# Editing an antibody Fv against YhbY

The binder covered an acidic helix on the ribosome assembly RNA-binding protein YhbY from a Pseudomonadota bacterium, along with two histidines at the helix's end and a nearby charged loop. All structures and binding outcomes here were computed predictions, and none was measured in an experiment.

Target sequence: MAKKLKLSSKDKAYLKGLGHHIKAFLQIGKDGISEAFINNLEAELEHHELIKIKILDNAPGDKKSFSTPIEKAVNCSVVGLIGKTLLLYKPFKEEPQIKLPRSASGAKKIRQTQ

Starting Fv: VH: QVQLKQSDAELVKPGASVKISCKASGYDFTYRVMHWVKQKPEQGLDWIGYINPKTGRSKYNEKFKDKVTLTADKSSSTASMHLNSLTSEDSAVYFCKRQGVTRYYWGQGTTLTVSS VL: DILMTQSHKFMSTSVGDRVSITCKASQDIGNYLAWYQQKPGRSPKVLIYSASNRATGVPDRFTGSGSGTDFTLTISNVQSEDLTDYFCQQDLEVLLTFGVGTKLELK

Predicted starting complex, target first:
């Protein structure tokens, strides 16, 4: 069964550092979080563990309203909203590329944090 | 070890339909989307589309949307591509390719020959 | 769609030479580019991922460089087995696009 990932403040800072120069792949435009957008996002997260989404000026609603629906739809973690850009993280089940900071040596563990 | 084993070469007549299969092993079949790619001699590679084996949802290159139907069978870990109304333009090698980042998994290819 | 352009369909070289194969993207793709080698009748083999990282087992005479829109695969000390087809693939979007390829020939 898939585990829900929670990120600590330290994890988010690390991921933001990695994501500083990542180019946004997808955009939220006038149609908002459509089924087509979610399908594309899911496929892109199978390709990249860390991605950016640009919120266009014509997107419906407040820019802060997109994080929770996205997290629920694709089971990812929103690391942050920087300007109009969301940074998303979903670790691969096999061959993980990104190693999060940890307090325990050697183990690949996903920890739930407040 | 991840493997993608494709069905054997096909020789078919114009107007017929054909099904090319891609059996996955060595990983959870529902983990990644499966791409299909067409290669004609000296014309490079054309992306056909992908299927998500978990949901059964597909996305097609507009060029192929009326020619191709993609399916996936979880119980046999097999992705399939159905091509209809075959013409000589459909003669090519067809590859399945699993979505990946640092490891790129391709089937061995299936040669389709449509003889007129 | 992201169009990938390889300006030379054919390039001639000699064993021992250095050759550079180019690939241009129609938009900025960062470092999200892969290079493949393909021998006749075989499936593509990845040489380079993320623009500059050699895949496991690929000799160090293969070097990838570039970012943004302009990318180069350099083969130093060309070997006879290197005289085959090379193409690029953008790795940014799941909607895959490929260069048409460059065939490296003996001259």
């Amino acid at each position: 069964m898939a585990k829900k990932l929670k990120l600590s403040s330290k994890d988010k800072a690390y991921l933001k550092g990695l994501g500083h120069h990542i180019k946004a792949f997808l955009q939220i435009g006038k149609d908002g979080i459509s089924e087509a957008f979610i399908n594309n996002l899911e496929a892109e997260l199978e390709h990249h563990e860390l991605i950016k989404i640009k919120i266009l000026d014509n997107a419906p609603g407040d820019k802060k309203s997109f994080s929770t629906p996205i997290e629920k739809a694709v089971n990812c973690s929103v690391v942050g909203l920087i300007g109009k850009t969301l940074l998303l993280y979903k670790p691969f089940k096999e061959e993980p590329q990104i190693k999060l900071p940890r307090s325990a040596s050697g183990a690949k563990k996903i920890r739930q944090t407040q | 070890q991840v493997q993608l084993k494709q069905s054997d070469a096909e020789l078919v007549k114009p107007g017929a339909s054909v099904k090319i299969s891609c059996k996955a092993s060595g990983y959870d079949f529902t983990y990644r989307v499966m791409h299909w790619v067409k290669q004609k001699p000296e014309q490079g590679l054309d992306w056909i589309g992908y299927i998500n084996p978990k949901t059964g949802r597909s996305k097609y290159n507009e060029k192929f949307k009326d020619k191709v139907t993609l399916t996936a069978d979880k119980s046999s870990s097999t992705a399939s591509m159905h091509l209809n109304s075959l013409t000589s333009e459909d003669s090519a090698v067809y590859f399945c390719k699993r979505q990946g980042v640092t490891r790129y998994y391709w089937g061995q290819g299936t040669t389709l020959t449509v003889s007129s | 769609d992201i169009l990938m352009t390889q300006s030379h369909k054919f390039m001639s070289t000699s064993v021992g030479d250095r050759v550079s194969i180019t690939c241009k993207a129609s938009q900025d793709i960062g470092n999200y580019l892969a290079w493949y080698q393909q021998k006749p009748g075989r499936s593509p083999k990845v040489l380079i991922y993320s623009a500059s990282n050699r895949a496991t087992g690929v000799p160090d005479r293969f070097t990838g460089s570039g970012s943004g829109t302009d990318f180069t695969l350099t083969i130093s000390n060309v070997q006879s087995e290197d005289l085959t087809d090379y193409f690029c693939q953008q790795d940014l979007e799941v909607l895959l696009t490929f260069g048409v390829g460059t065939k490296l020939e003996l001259k």

Binder residues are marked HC (heavy chain) or LC (light chain) and numbered sequentially along each chain; unmarked residues belong to the target. Initially, HC loops spanned the helix from N39 to H47 and the loop from F92 to E95, while LC contacts centred on H47 and H48. Each candidate was compared with its parent, the best design up to that point.

## 1. HC V33S

Once modelled, HC V33S was expected to help greatly. Valine had hydrogen-bonded to E46 only through its backbone. Serine kept that bond and added one from its hydroxyl, probably a better neighbour for a carboxylate than valine's methyl groups. Other contacts also rearranged, including a new bond from HC Y50 to N39. This candidate became the parent.

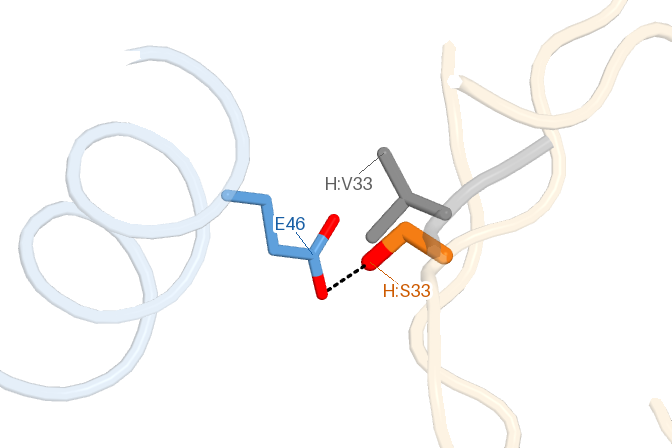
HC V33S beside target E46, with the old side chain gray, the new one orange and the target blue. Each close-up shows one of several predicted models, with close polar atoms joined by dashes; the discussion ignores those that don't recur across predictions.

## 2. HC Q99Y

HC Q99Y was expected to make little difference. Glutamine had rested against H47, and the larger tyrosine reached E46 as well. The extra contact brought no evident benefit, so the parent stayed.

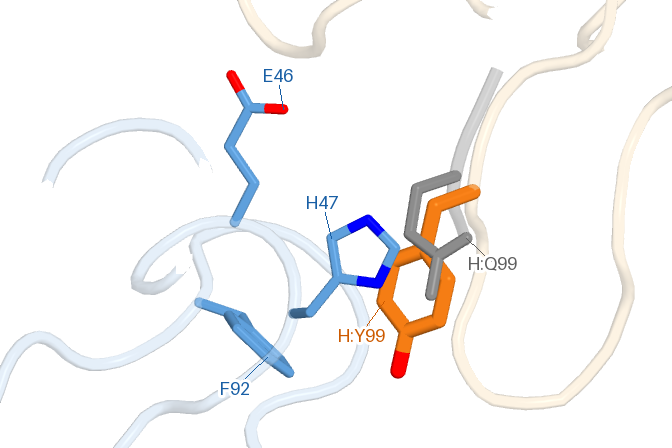
HC Q99Y with target E46, H47 and F92.

## 3. HC R32D

The edit HC R32D was expected to hurt badly. Arginine had lain against E46, whereas the aspartate variant could not be placed reliably on the target. Repulsion from this glutamate-rich surface was one plausible cause, and loss of the long side chain another.

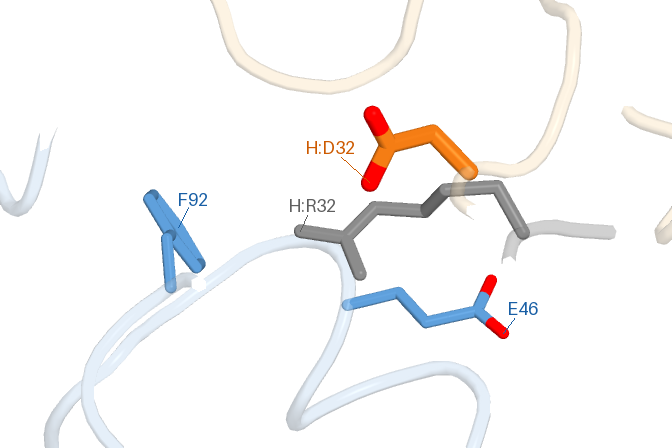
HC R32D with target E46 and F92.

## 4. HC Y31N

HC Y31N was expected to hurt. Tyrosine had leaned on K93 and E94 and hydrogen-bonded to their backbone, while asparagine only grazed E46 and K93. It was probably too short to make the same bonds, and it lacked the ring's broad surface.

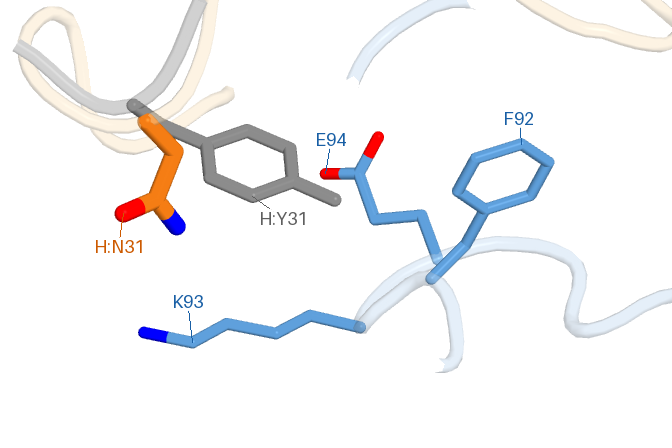
HC Y31N with target F92, K93 and E94.

## 5. HC Y27V, HC Y50W and HC T55S

Together, HC Y27V, HC Y50W and HC T55S were expected to hurt. HC W50 still met A43 but lost tyrosine's hydrogen bond to N39. The other two edits removed faint contacts with E94 and E42, and HC N52 lost its bond to E42. New salt bridges to K93 and E42 apparently did not compensate, though no single edit could be blamed.

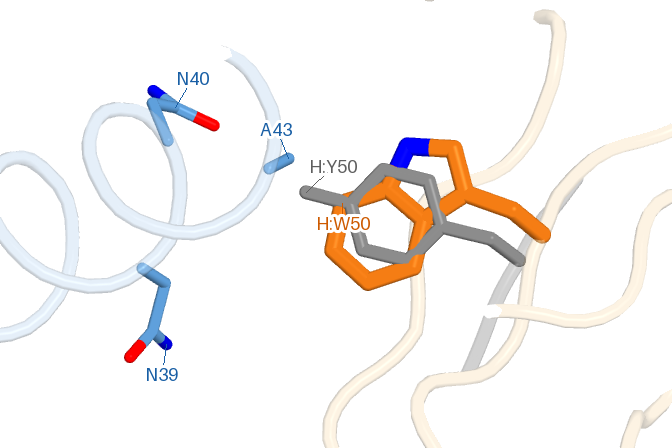
HC Y50W with target N39, N40 and A43.

## 6. HC R103L, LC Y32E and LC V94A

Combining HC R103L, LC Y32E and LC V94A was expected to hurt severely. The Fv adopted a different pose: LC position 32 left H48 for N75 and K93, LC position 94 left the helix for E94, and HC position 103 brushed E46 instead of E95. Less nonpolar surface and more negative charge may both have disfavored the earlier fit.

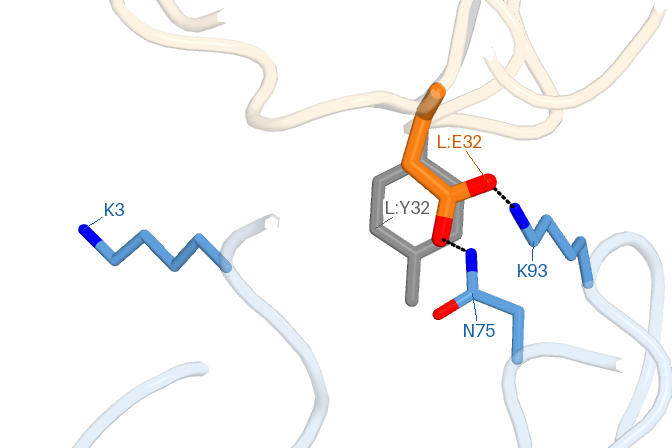
LC Y32E with target K3, N75 and K93, the old binder laid onto the new pose.

## 7. LC D28Y

LC D28Y was expected neither to help nor to hurt. Although the aspartate had touched K23 in the starting design, it had no lasting target contact in the parent, and tyrosine found none either.

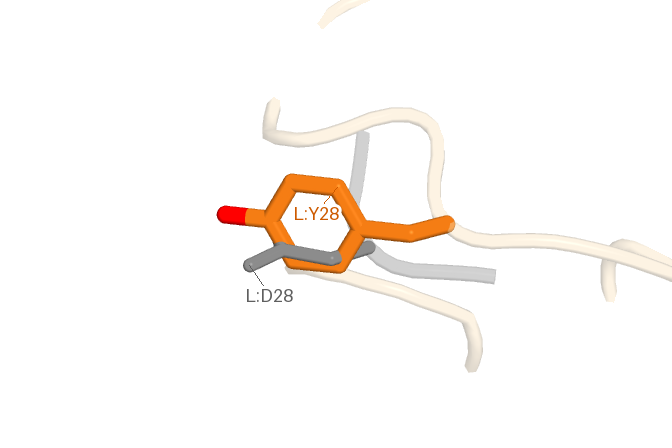
LC D28Y, with no target residue near enough to draw.

## 8. HC H35T, HC Y50F and LC V94K

This candidate carried HC H35T, HC Y50F and LC V94K, a set expected to hurt greatly. No dependable pose emerged. In the parent, HC H35 had skimmed H47, HC Y50 had bonded to N39, and LC V94 had nestled against A43, E44 and H47. Losing the hydroxyl or crowding lysine into valine's place could have mattered, but the effects were not separable.

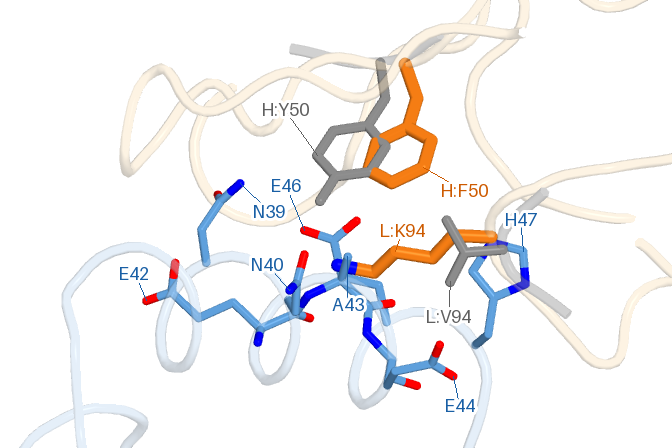
LC V94K and HC Y50F laid onto the parent's pose, with target helix residues including N39, A43, E44 and H47.

## 9. HC Y31W, HC S58Y and LC D91K

HC Y31W, HC S58Y and LC D91K were jointly expected to hurt. The pose shifted, and HC W31 touched K93 without tyrosine's bonds to the loop backbone. HC Y58 stayed marginal at N39, while LC K91 gained a backbone bond to H47. The lost loop bonds echoed candidate 4, making them a plausible but unisolated cause.

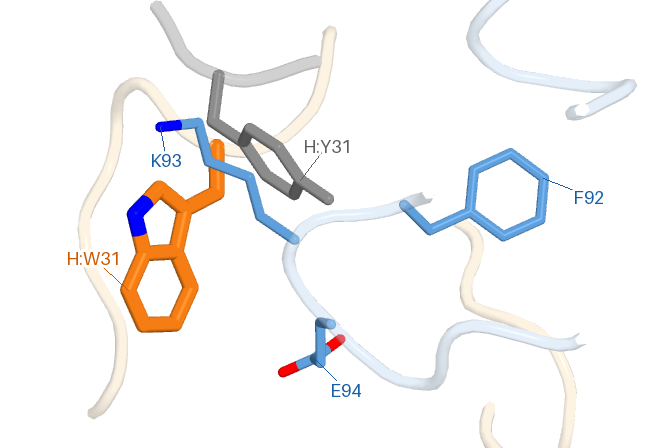
HC Y31W with target F92, K93 and E94.

## 10. HC R57G

The edit HC R57G was expected to help. Arginine had lain along E35 and N39, forming a salt bridge with E35. Glycine hardly reached N39, but the backbone of neighbouring HC S58 now hydrogen-bonded to it. A smaller, more flexible residue may have let the loop settle against the helix, outweighing the lost bridge. This candidate became the parent.

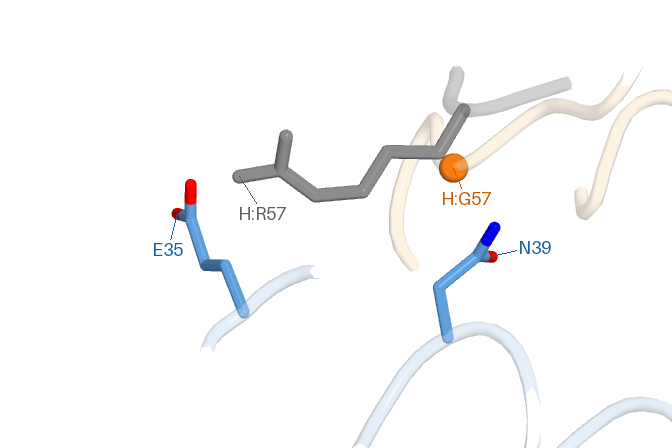
HC R57G with target E35 and N39.

## 11. HC R32W

HC R32W was expected to hurt sharply. With arginine gone from beside E46, the complex had no trustworthy arrangement. Since a neutral ring fared badly just as aspartate had, repulsion alone could not explain both results; the site seemed to favor arginine's positive charge, its flexible shape, or both.

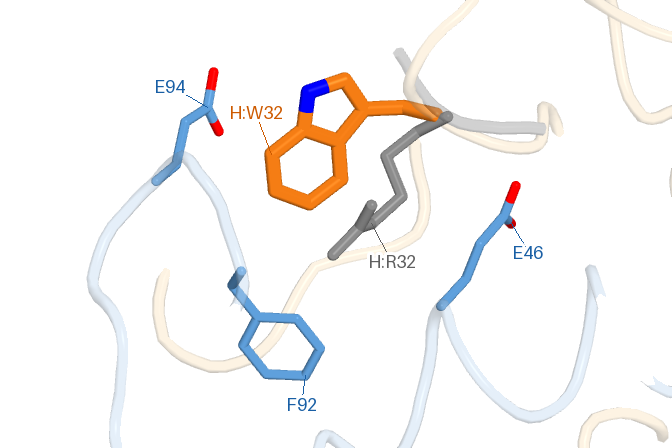
HC R32W laid onto the parent's pose, with target E46, F92 and E94.

## 12. HC Y31K, LC Y32Q and LC E93T

As a group, HC Y31K, LC Y32Q and LC E93T were expected to hurt a great deal. LC Q32 preserved the contact and hydrogen bond with H48, and LC T93 picked up F25. HC K31, however, lost the hold on K93 and E94. That loss was the likeliest contributor, although the LC edits could not be cleared.

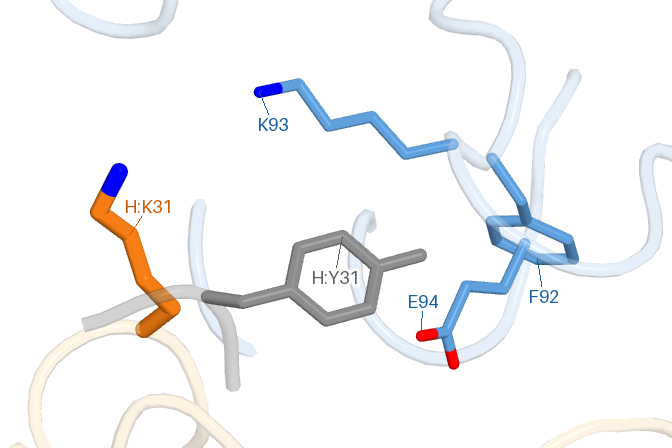
HC Y31K with target F92, K93 and E94.

## 13. HC Q99Y

On the newer parent, HC Q99Y was expected to leave binding about the same. Tyrosine kept the H47 contact, reached F92 and hydrogen-bonded to R111, while LC V94 lost touch with H47. As in candidate 2, a wider reach brought no clear gain, and the edit was dropped.

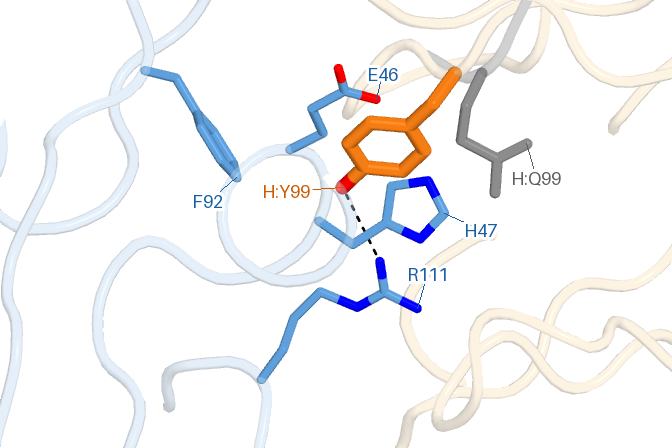
HC Q99Y with target E46, H47, F92 and R111.

## 14. HC Q99S, LC D28Y and LC L95R

Together, HC Q99S, LC D28Y and LC L95R were expected to help. HC S99 traded contact with H47 for a hydrogen bond to E46. HC V101 moved against H47 and HC R103 formed a salt bridge with E95, though HC T102 lost its bonds to E95.

Neither edited LC position contacted the target consistently, before or after. Serine offered the most direct explanation, but LC R95 could have acted through charge or loop shape. All three edits entered the new parent.

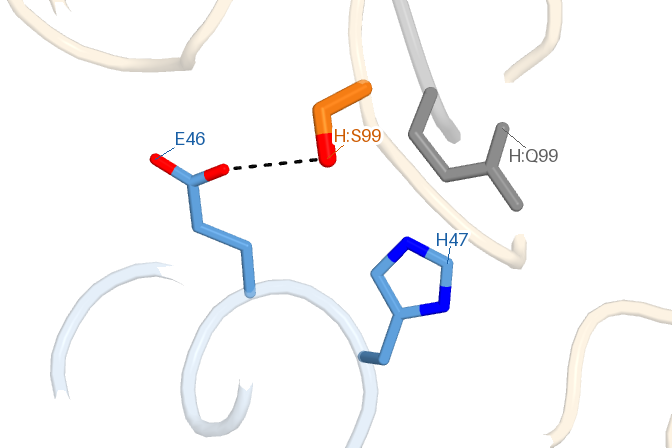
HC Q99S with target E46 and H47.

## 15. LC L92P

LC L92P was expected to hurt badly. Proline retained leucine's backbone bond to H48 and added contact with F25. Elsewhere, LC Y32 lost its bond to H48, LC V94 left H47, and HC K59 lost its bond to N40. Proline's rigid ring may have distorted the loop and disturbed the wider fit.

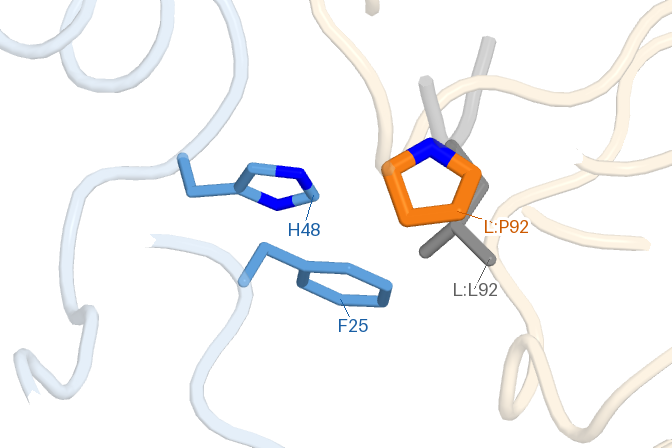
LC L92P with target F25 and H48.

## 16. HC S33I, HC Y50F and LC L92W

The combination of HC S33I, HC Y50F and LC L92W was expected to hurt. Each added surface contact: HC I33 with A43 and E46, HC F50 with N39, and LC W92 with F25 and H48. Isoleucine, though, gave up serine's side-chain bond to E46. Candidate 1 suggested that this mattered, but the other edits might have shared the cost.

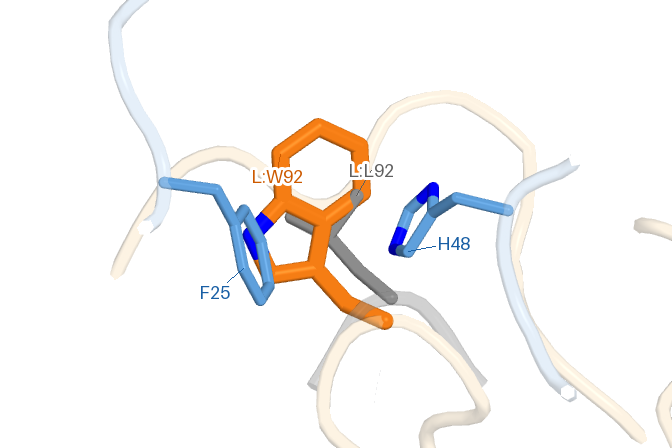
LC L92W with target F25 and H48.

## 17. LC L92I

No appreciable change was expected from LC L92I. Isoleucine kept the backbone bond to H48, presumably without the strain of proline. The parent was retained.

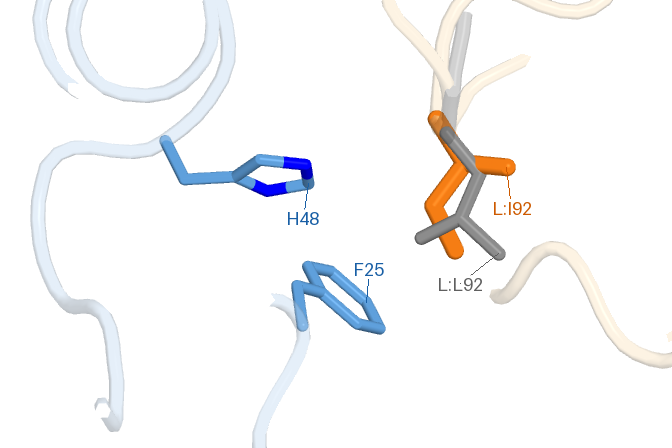
LC L92I with target F25 and H48.

## The resulting design

Candidate 14 was the best overall, carrying HC V33S, HC R57G, HC Q99S, LC D28Y and LC L95R. Relative to the start, these edits were expected to help greatly, and the interface was modelled with confidence.

Final Fv: VH: QVQLKQSDAELVKPGASVKISCKASGYDFTYRSMHWVKQKPEQGLDWIGYINPKTGGSKYNEKFKDKVTLTADKSSSTASMHLNSLTSEDSAVYFCKRSGVTRYYWGQGTTLTVSS VL: DILMTQSHKFMSTSVGDRVSITCKASQYIGNYLAWYQQKPGRSPKVLIYSASNRATGVPDRFTGSGSGTDFTLTISNVQSEDLTDYFCQQDLEVRLTFGVGTKLELK

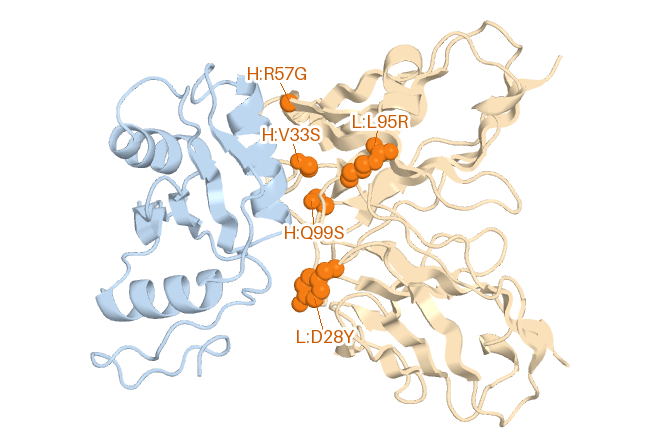
The whole final complex, with the target pale blue, the binder pale orange and side chains changed from the start as orange spheres.

## What the predictions favored

Around target E46, the predictions favored small hydrogen-bond donors: serine at HC 33 and, less certainly, at HC 99. They also favored arginine at HC 32 beside that glutamate, and tyrosine at HC 31 to hold the backbone of K93 and E94. Glycine was preferred to arginine at HC 57, near N39.

Other contacts supported the final model without being tested singly. HC K54, HC R98 and HC R103 paired with E42, E94 and E95, respectively, while LC Y32 held H48 and the compact, nonpolar LC V94 sat against the helix. LC 92 bonded to H48 through its backbone and accepted leucine or isoleucine.

The clearest choices to avoid were aspartate or tryptophan at HC 32, proline at LC 92, and giving up tyrosine at HC 31. Added bulk brought no predicted gain merely by touching more of the target; well-placed hydrogen bonds appeared to matter more.